User: A methionine lies among acidic residues on one face of my target, a bacterial 2Fe-2S ferredoxin-type domain-containing protein. What does an 88-residue minibinder need in order to fit there?

Target: MYTIKVKFEQKGLEPVTLTGIEPDQSLLEVCLDNGIELHHNCGAVCACSTCHLYVEKGMEHLEELSDKEEDFIDRAINPRLNSRLGCQCVLQDGSGEVEVTLPDQTQFLGE

Starting binder: PLPKFSEADFDRLMRDMQAFVRELLDLVDRVGALEAMRQFERRVRAFYRRHGVSRERFASPDQAATMKNAERFMRRQFMKRAEAHLLQ

This is the structural model for those sequences.
Amino acid sequence: MYTIKVKFEQKGLEPVTLTGIEPDQSLLEVCLDNGIELHHNCGAVCACSTCHLYVEKGMEHLEELSDKEEDFIDRAINPRLNSRLGCQCVLQDGSGEVEVTLPDQTQFLGE
Amino acid sequence: PLPKFSEADFDRLMRDMQAFVRELLDLVDRVGALEAMRQFERRVRAFYRRHGVSRERFASPDQAATMKNAERFMRRQFMKRAEAHLLQ
Repeated sequence: MYTIKVKFEQKGLEPVTLTGIEPDQSLLEVCLDNGIELHHNCGAVCACSTCHLYVEKGMEHLEELSDKEEDFIDRAINPRLNSRLGCQCVLQDGSGEVEVTLPDQTQFLGE
Repeated sequence: PLPKFSEADFDRLMRDMQAFVRELLDLVDRVGALEAMRQFERRVRAFYRRHGVSRERFASPDQAATMKNAERFMRRQFMKRAEAHLLQ
């Protein structure tokens, strides 16, 4: 079971803590299943950069970054050392804590 | 032996590494890809020495995994800029 803390760059959005999260799911799936909006134009496959997020803690609990994911991260707005694509951040077997920051997503939809 | 990174010191290392990546990209633009590539490993070694980076310094598997991804990002960003420069 994982505890997932979700923080937001967008002003006015308070951090959300999700508990009891099962492994073998992506952070994109976790966000969507718990009503947290994470932009995803690629249908949850590694084909775009719109589910971009920053991993603050718990990188060890996520499946390793692939070369394909890196190519799409290069196209993200403001990539950082801790950038990942939420659809590729699959929680490995085990338990722990993961903390992420969702970038300001209003730029993608003009929101 | 140096003490392990505290969370605050590791966070500072990550910020400094992000700035260092920017410096490497600027280097490509300033001296060209071939010269930047000749300097790359020396500059990375100097950064690691200046900040005391070694495997023994990571206090947790989380720090180690984060550093592994950070190093991949650094090398990829540099190589993509250098390759783009060579194709021009």

Reply: Every structure and binding effect I describe is computed, not measured. Each design is built on the running best and compared with it. At first that is the starting binder, which has no reliable placement on the target.

User: Tell me whether D62E with N69Y leaves the binder binding better or worse than the running best.

Reply: Worse, by prediction. Both replacements are in the binder's third helix, one lengthening an acid and the other swapping an amide for an aromatic ring. Neither design docks convincingly, so contacts offer no explanation, and I can't separate the two effects.

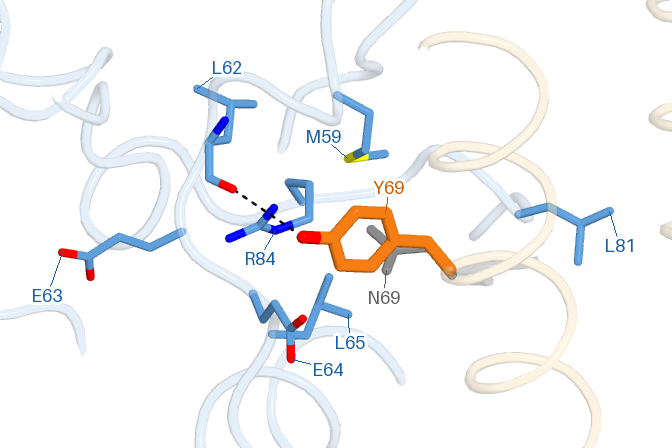
N69Y is shown near target Met59, Glu64, Leu65 and Leu81, with the old side chain gray, the new one orange and target residues blue. Throughout, dashed lines are the polar contacts of just the one model drawn; the discussion ignores those that don't recur across predictions.

User: Is D62E alone something I'd regret ordering, binding-wise?

Reply: Probably; predicted binding gets worse. Glutamate keeps the charge of binder Asp62 and adds a methylene. The placement is still too uncertain to show why that matters, and the starting binder remains the running best.

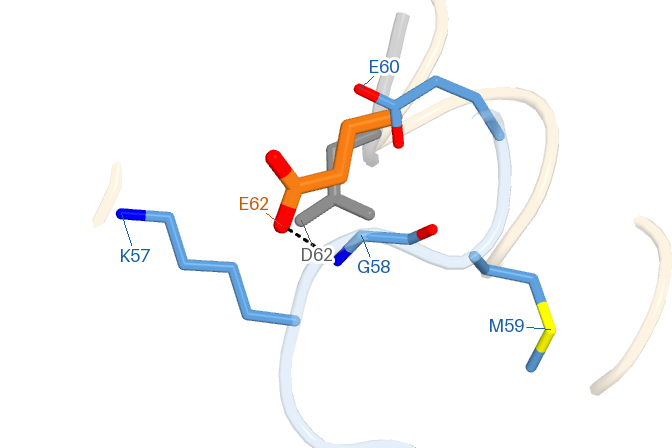
D62E is shown with target Lys57, Gly58, Met59 and Glu60.

User: Could you estimate whether A65V strengthens, weakens or preserves binding?

Reply: Strengthens, by this estimate. The binder now takes a definite position, with Val65 of its third helix resting against target Met59 and Glu60. Valine's branched side chain offers more nonpolar surface than alanine's methyl, which plausibly helps seat the helix on the methionine. A65V is carried forward.

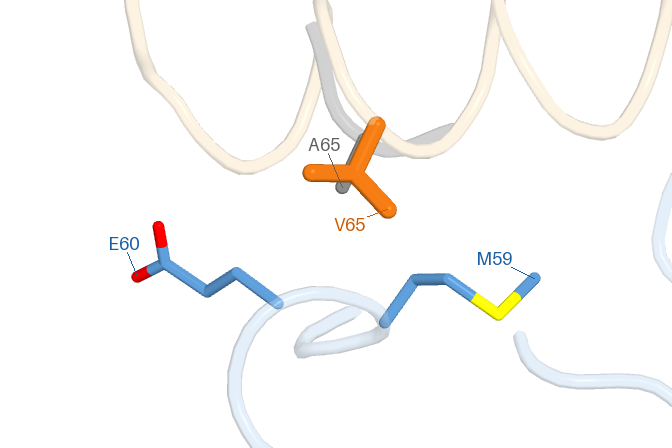
A65V is shown with target Met59 and Glu60.

User: With T66Y, does the binder hold the target better or worse than the running best does?

Reply: Far worse, as modelled. Binder Thr66, next along the helix, only grazes target Met59, and with tyrosine there the design has no dependable placement. The larger ring may be hard to accommodate in this sequence.

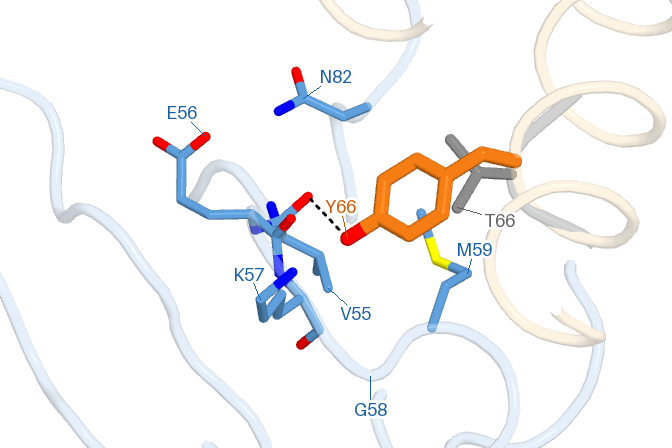
T66Y is shown near target Val55, Glu56, Lys57 and Met59.

User: Would I regret ordering R72Y?

Reply: Probably; computed binding gets much worse. In the third helix, binder Arg72 forms salt bridges with target Asp67 and Glu70 and a hydrogen bond to the target's Leu65 backbone. With tyrosine, no clear docking emerges. A neutral ring presumably cannot stand in for a positive group between acids.

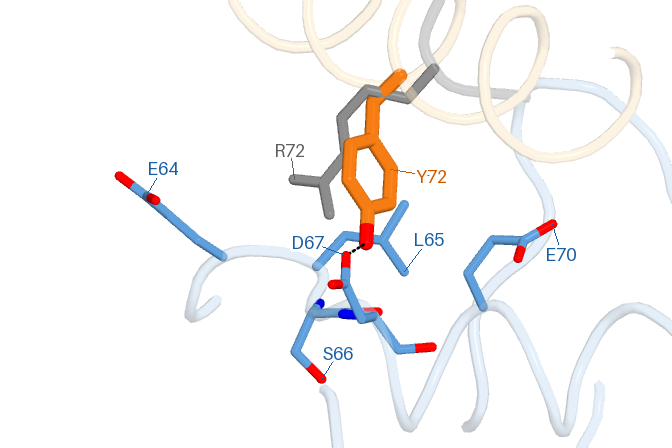
R72Y is shown near target Leu65, Asp67 and Glu70.

User: With binder Val65 in place, does D62E strengthen, weaken or preserve binding?

Reply: Weakens it greatly, by this estimate. Binder Asp62 hydrogen-bonds to the backbone of target Gly58 and Met59 and lies against Glu60, while the glutamate design loses its defined position. Such bonds depend on close geometry, so the extra methylene may put the carboxylate out of register.

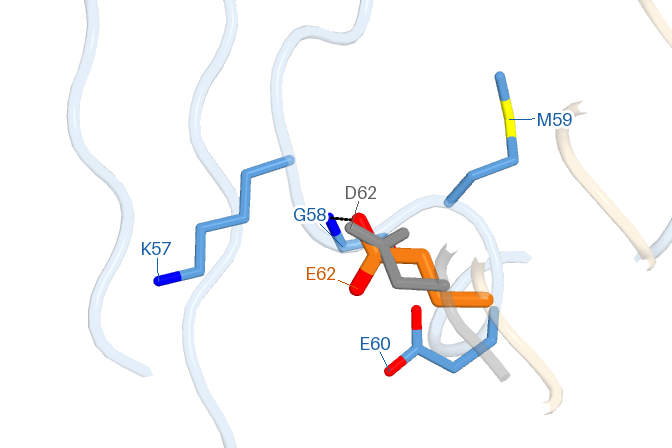
D62E is shown beside the target stretch from Lys57 to Glu60.

User: Tell me whether K68R leaves the binder binding the target better or worse.

Reply: Neither; predicted binding looks about equal. Lysine and arginine at this third-helix position both form a salt bridge with target Glu64, suggesting that either positive group serves. The running best keeps Lys68.

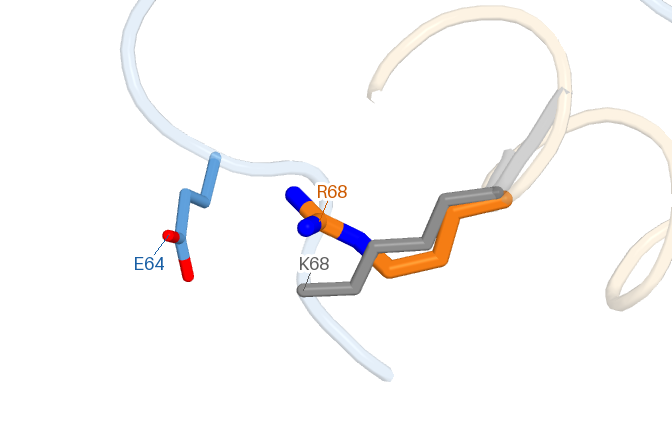
K68R is shown with target Glu64.

User: Is T66Y together with N69Y something I'd regret ordering?

Reply: No, it greatly improves predicted binding. Where threonine only brushes target Met59, binder Tyr66 lies against target Val55, Lys57 and Met59 and hydrogen-bonds to the backbone from Val55 through Lys57. Binder Asn69 simply touches target Leu65, whereas Tyr69 also reaches Met59 and bonds to the Leu65 backbone. Elsewhere, binder Asp62 gains a bond to the target's Glu60 backbone while nearing its like charge, and binder Arg72 loses its packing against target Leu65 and Glu70.

Since T66Y alone does badly, I infer that Tyr69 helps Tyr66 settle, with both rings covering the methionine. Both replacements are carried forward.

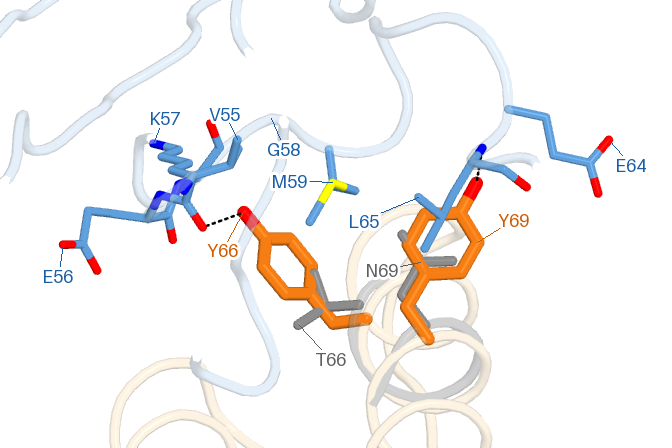
T66Y and N69Y are shown near target Val55, Lys57, Met59 and Leu65.

User: What is your best estimate for F73R: stronger, weaker or preserved binding?

Reply: Much weaker, by this estimate. Binder Phe73, in the third helix, rests on the target loop of Pro79, Arg80 and Leu81. Arginine keeps the packing only at Leu81, though it bonds to the loop's backbone and pairs with target Glu70. Binder Tyr69 and Arg76 gain contacts too, while binder Gln77 loses its bond to target Asp74. The new polar contacts apparently fail to repay the loss of the ring.

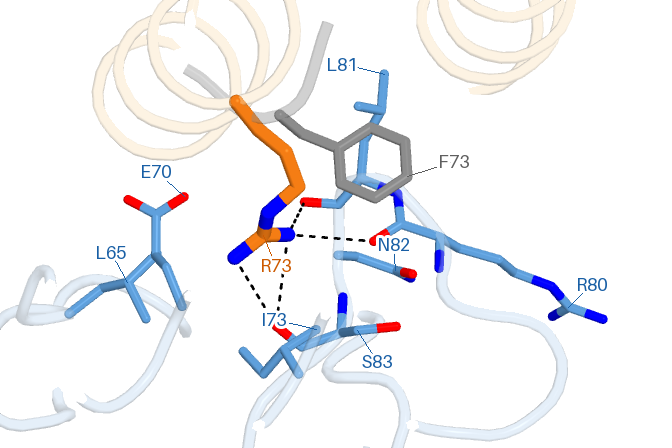
F73R is shown near target Glu70, Arg80 and Leu81.

User: Tell me whether R45E leaves the binder binding the target better or worse than the running best.

Reply: Better, by prediction. Position 45 is in the binder's second helix, and neither side chain makes lasting contact with the target, so contacts don't explain the gain. The charge reversal might act through the binder's own fold, but that is a guess. R45E is carried forward.

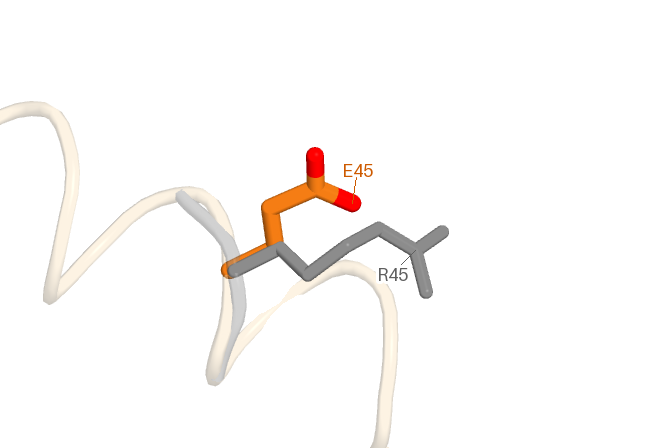
R45E is shown with no target residue close enough to draw.

User: Would I regret ordering D11H with Q77M?

Reply: Not really; expected binding is about unchanged. Position 11, in the binder's first helix, has no persistent target contact either way. In the third helix, Gln77 hydrogen-bonds to target Asp74, whereas methionine just leans on it. That bond may be dispensable, though the replacements could offset each other. Neither is kept.

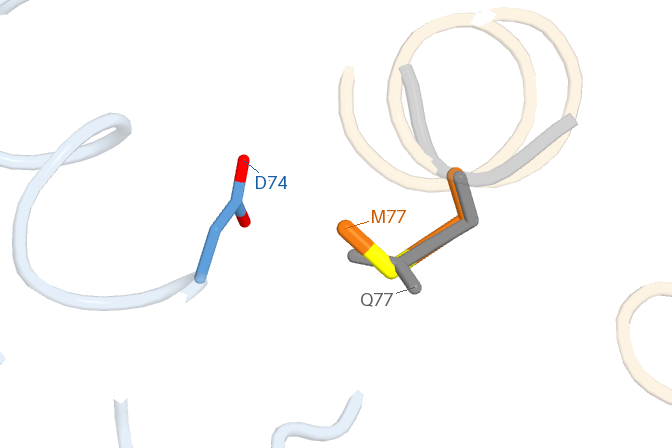
Q77M is shown with target Asp74.

User: Could you estimate whether K68N with F73E strengthens, weakens or preserves binding?

Reply: Weakens it sharply, by this estimate. The design gives up the lysine that pairs with target Glu64 and the ring that covers the target's Pro79 to Leu81 loop, and it can no longer be placed reliably. A new acid near target Glu70 may add repulsion, but neither replacement can take the blame alone.

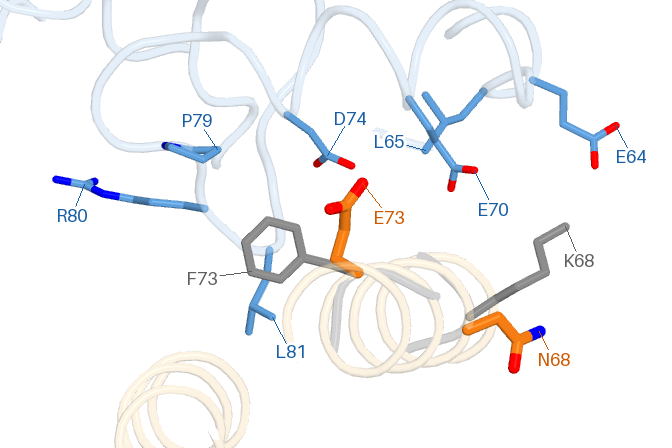
F73E and K68N, laid onto the earlier design's pose, are shown near target Glu64, Glu70, Pro79 and Leu81.

User: With both new tyrosines present, does D62E leave the binder holding the target better or worse?

Reply: Worse, as computed. Binder Asp62 bonds to the backbone of target Gly58, Met59 and Glu60. Glutamate keeps only the Gly58 bond and still sits near Glu60's negative charge, while binder Val65 loses touch with that residue. The shorter acid seems to match this backbone better, so it stays.

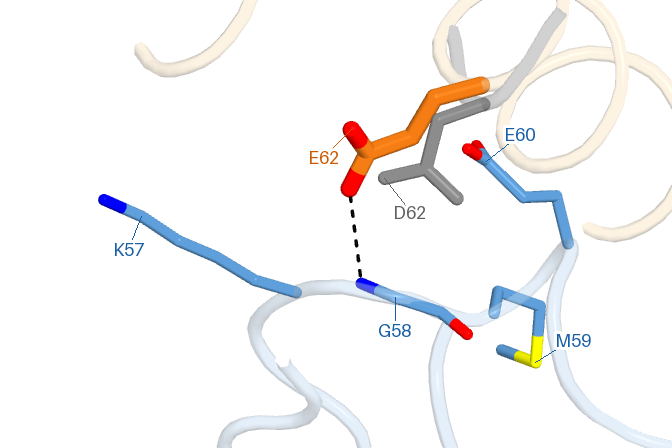
D62E is shown alongside target Lys57, Gly58, Met59 and Glu60.

User: Is R76F a replacement I'd regret?

Reply: Probably; modelled binding gets far worse. Binder Arg76, in the third helix, lies against target Glu70 and Asp74 and forms salt bridges with both. Phenylalanine touches the same residues but cannot pair with their charges. Binder Arg72 regains some packing without rescuing the design, so charge appears to be what matters here.

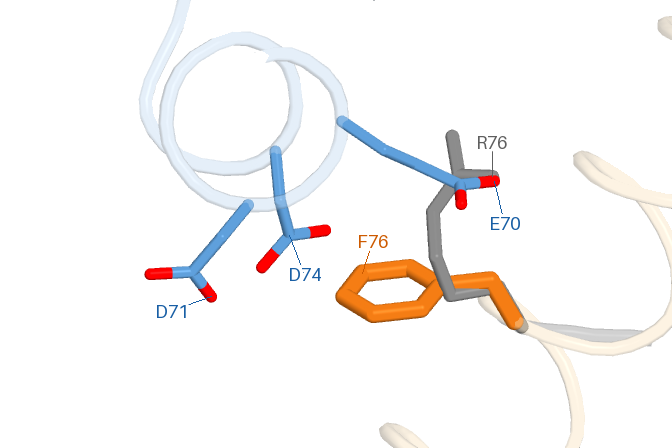
R76F is shown with target Glu70, Asp71 and Asp74.

User: Would you expect D62W to strengthen, weaken or preserve binding?

Reply: I'd expect it to weaken binding greatly. Tryptophan rests on target Glu60 but makes none of aspartate's hydrogen bonds to the backbone. Binder Val65 also loses target Glu60, and binder Tyr66 loses target Val55, which suggests that the bulky ring disturbs its neighbours as well.

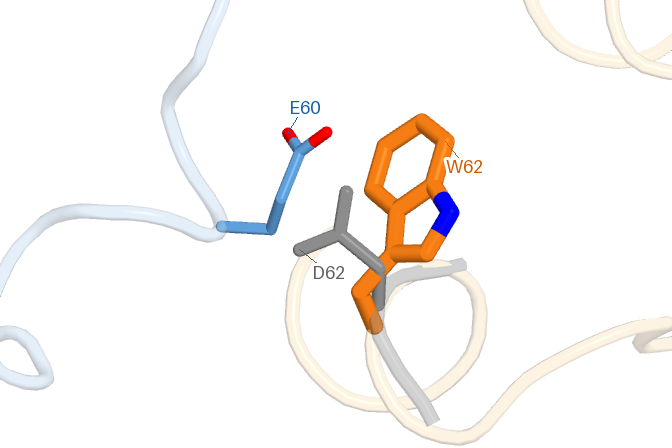
D62W is shown with target Glu60, the old binder laid onto the new pose.

User: Tell me whether Q18E leaves the binder binding the target better or worse.

Reply: Neither; the prediction is about equal. Gln18, in the binder's first helix, touches target Arg80 and Leu81 and bonds to the Leu81 backbone. Glutamate keeps the Leu81 contacts and forms a salt bridge with Arg80. The cost of taking water away from the charges may cancel that gain. The running best keeps Gln18.

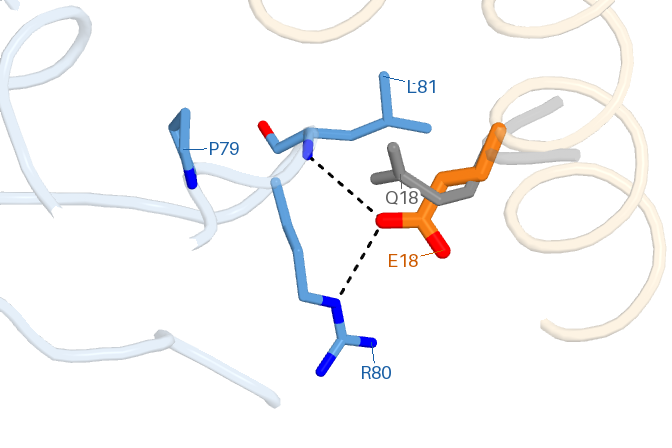
Q18E is shown with target Pro79, Arg80 and Leu81.

User: Binding-wise, would I regret ordering D62K?

Reply: Probably; predicted binding falls steeply. Lysine removes the like-charge pairing with target Glu60 and bonds to its backbone, but the bonds to target Gly58 and Met59 disappear. The binder shifts: its Tyr69 reaches target Glu70, its Val65 leaves target Met59 and Glu60, and its Tyr66 loses the bond to target Val55. Fitting the backbone seems to matter more here than complementing the nearby charge.

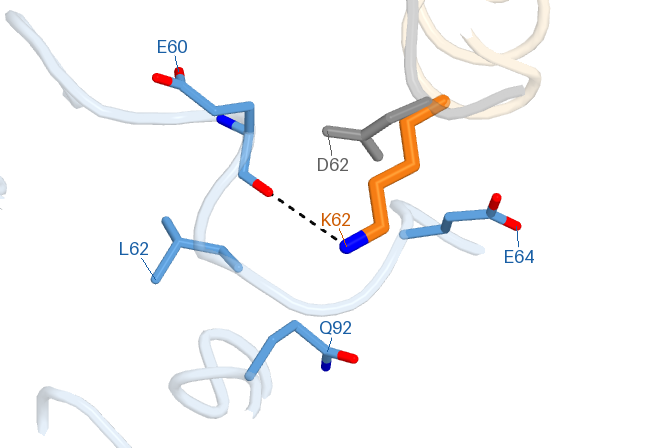
D62K is shown near target Glu60, Leu62 and Glu64, the old binder laid onto the new pose.

User: What is your best estimate of whether Y69N strengthens, weakens or preserves binding?

Reply: Weakens it greatly, by this estimate. Restoring asparagine keeps a contact with target Leu65 but loses the bond to its backbone and the packing against target Met59. This design isolates binder Tyr69 and supports its importance when Tyr66 is present.

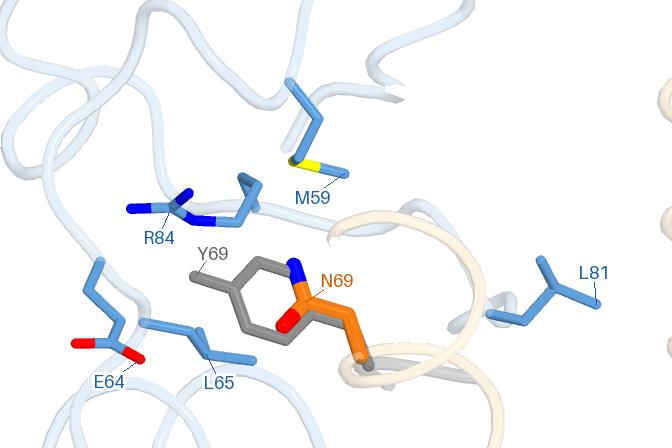
Y69N is shown near target Met59, Glu64 and Leu65.

User: Which design comes out best overall?

Reply: The one carrying R45E, A65V, T66Y and N69Y. It is predicted to bind far better than the starting binder, and its interface is modelled with confidence.

Its sequence: PLPKFSEADFDRLMRDMQAFVRELLDLVDRVGALEAMRQFERRVEAFYRRHGVSRERFASPDQAVYMKYAERFMRRQFMKRAEAHLLQ

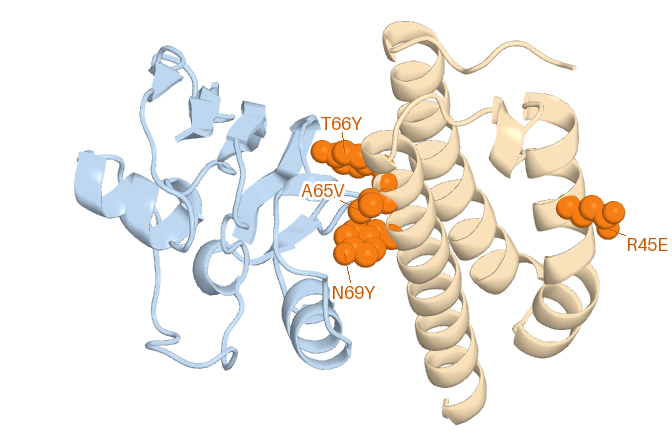
The whole final complex is shown with the target pale blue, the binder pale orange and the side chains that differ from the start as orange spheres.

User: So what does this target want from a binder?

Reply: The predictions favor an interface carried mainly by the binder's third helix. Around target Met59, they favor a compact nonpolar valine at binder position 65 and tyrosines at 66 and 69, which combine ring packing with hydrogen bonds to the target's backbone. Tyr66 without Tyr69 fares badly. Binder position 62 does best with the short aspartate, apparently for its fit to the backbone from target Gly58 to Glu60; glutamate, tryptophan and lysine all do worse.

Facing target Asp67, Glu70 and Asp74, the predictions favor arginines at binder positions 72 and 76, while either lysine or arginine at 68 suits target Glu64. The target's Pro79 to Leu81 loop is best matched by the nonpolar ring of binder Phe73, with glutamine or glutamate acceptable at binder position 18. Binder Glu45 is favored for reasons the contacts don't reveal.

On these predictions, avoid trading the interface arginines for aromatic rings, putting a charge at binder position 73, or assuming that an added salt bridge makes a better design.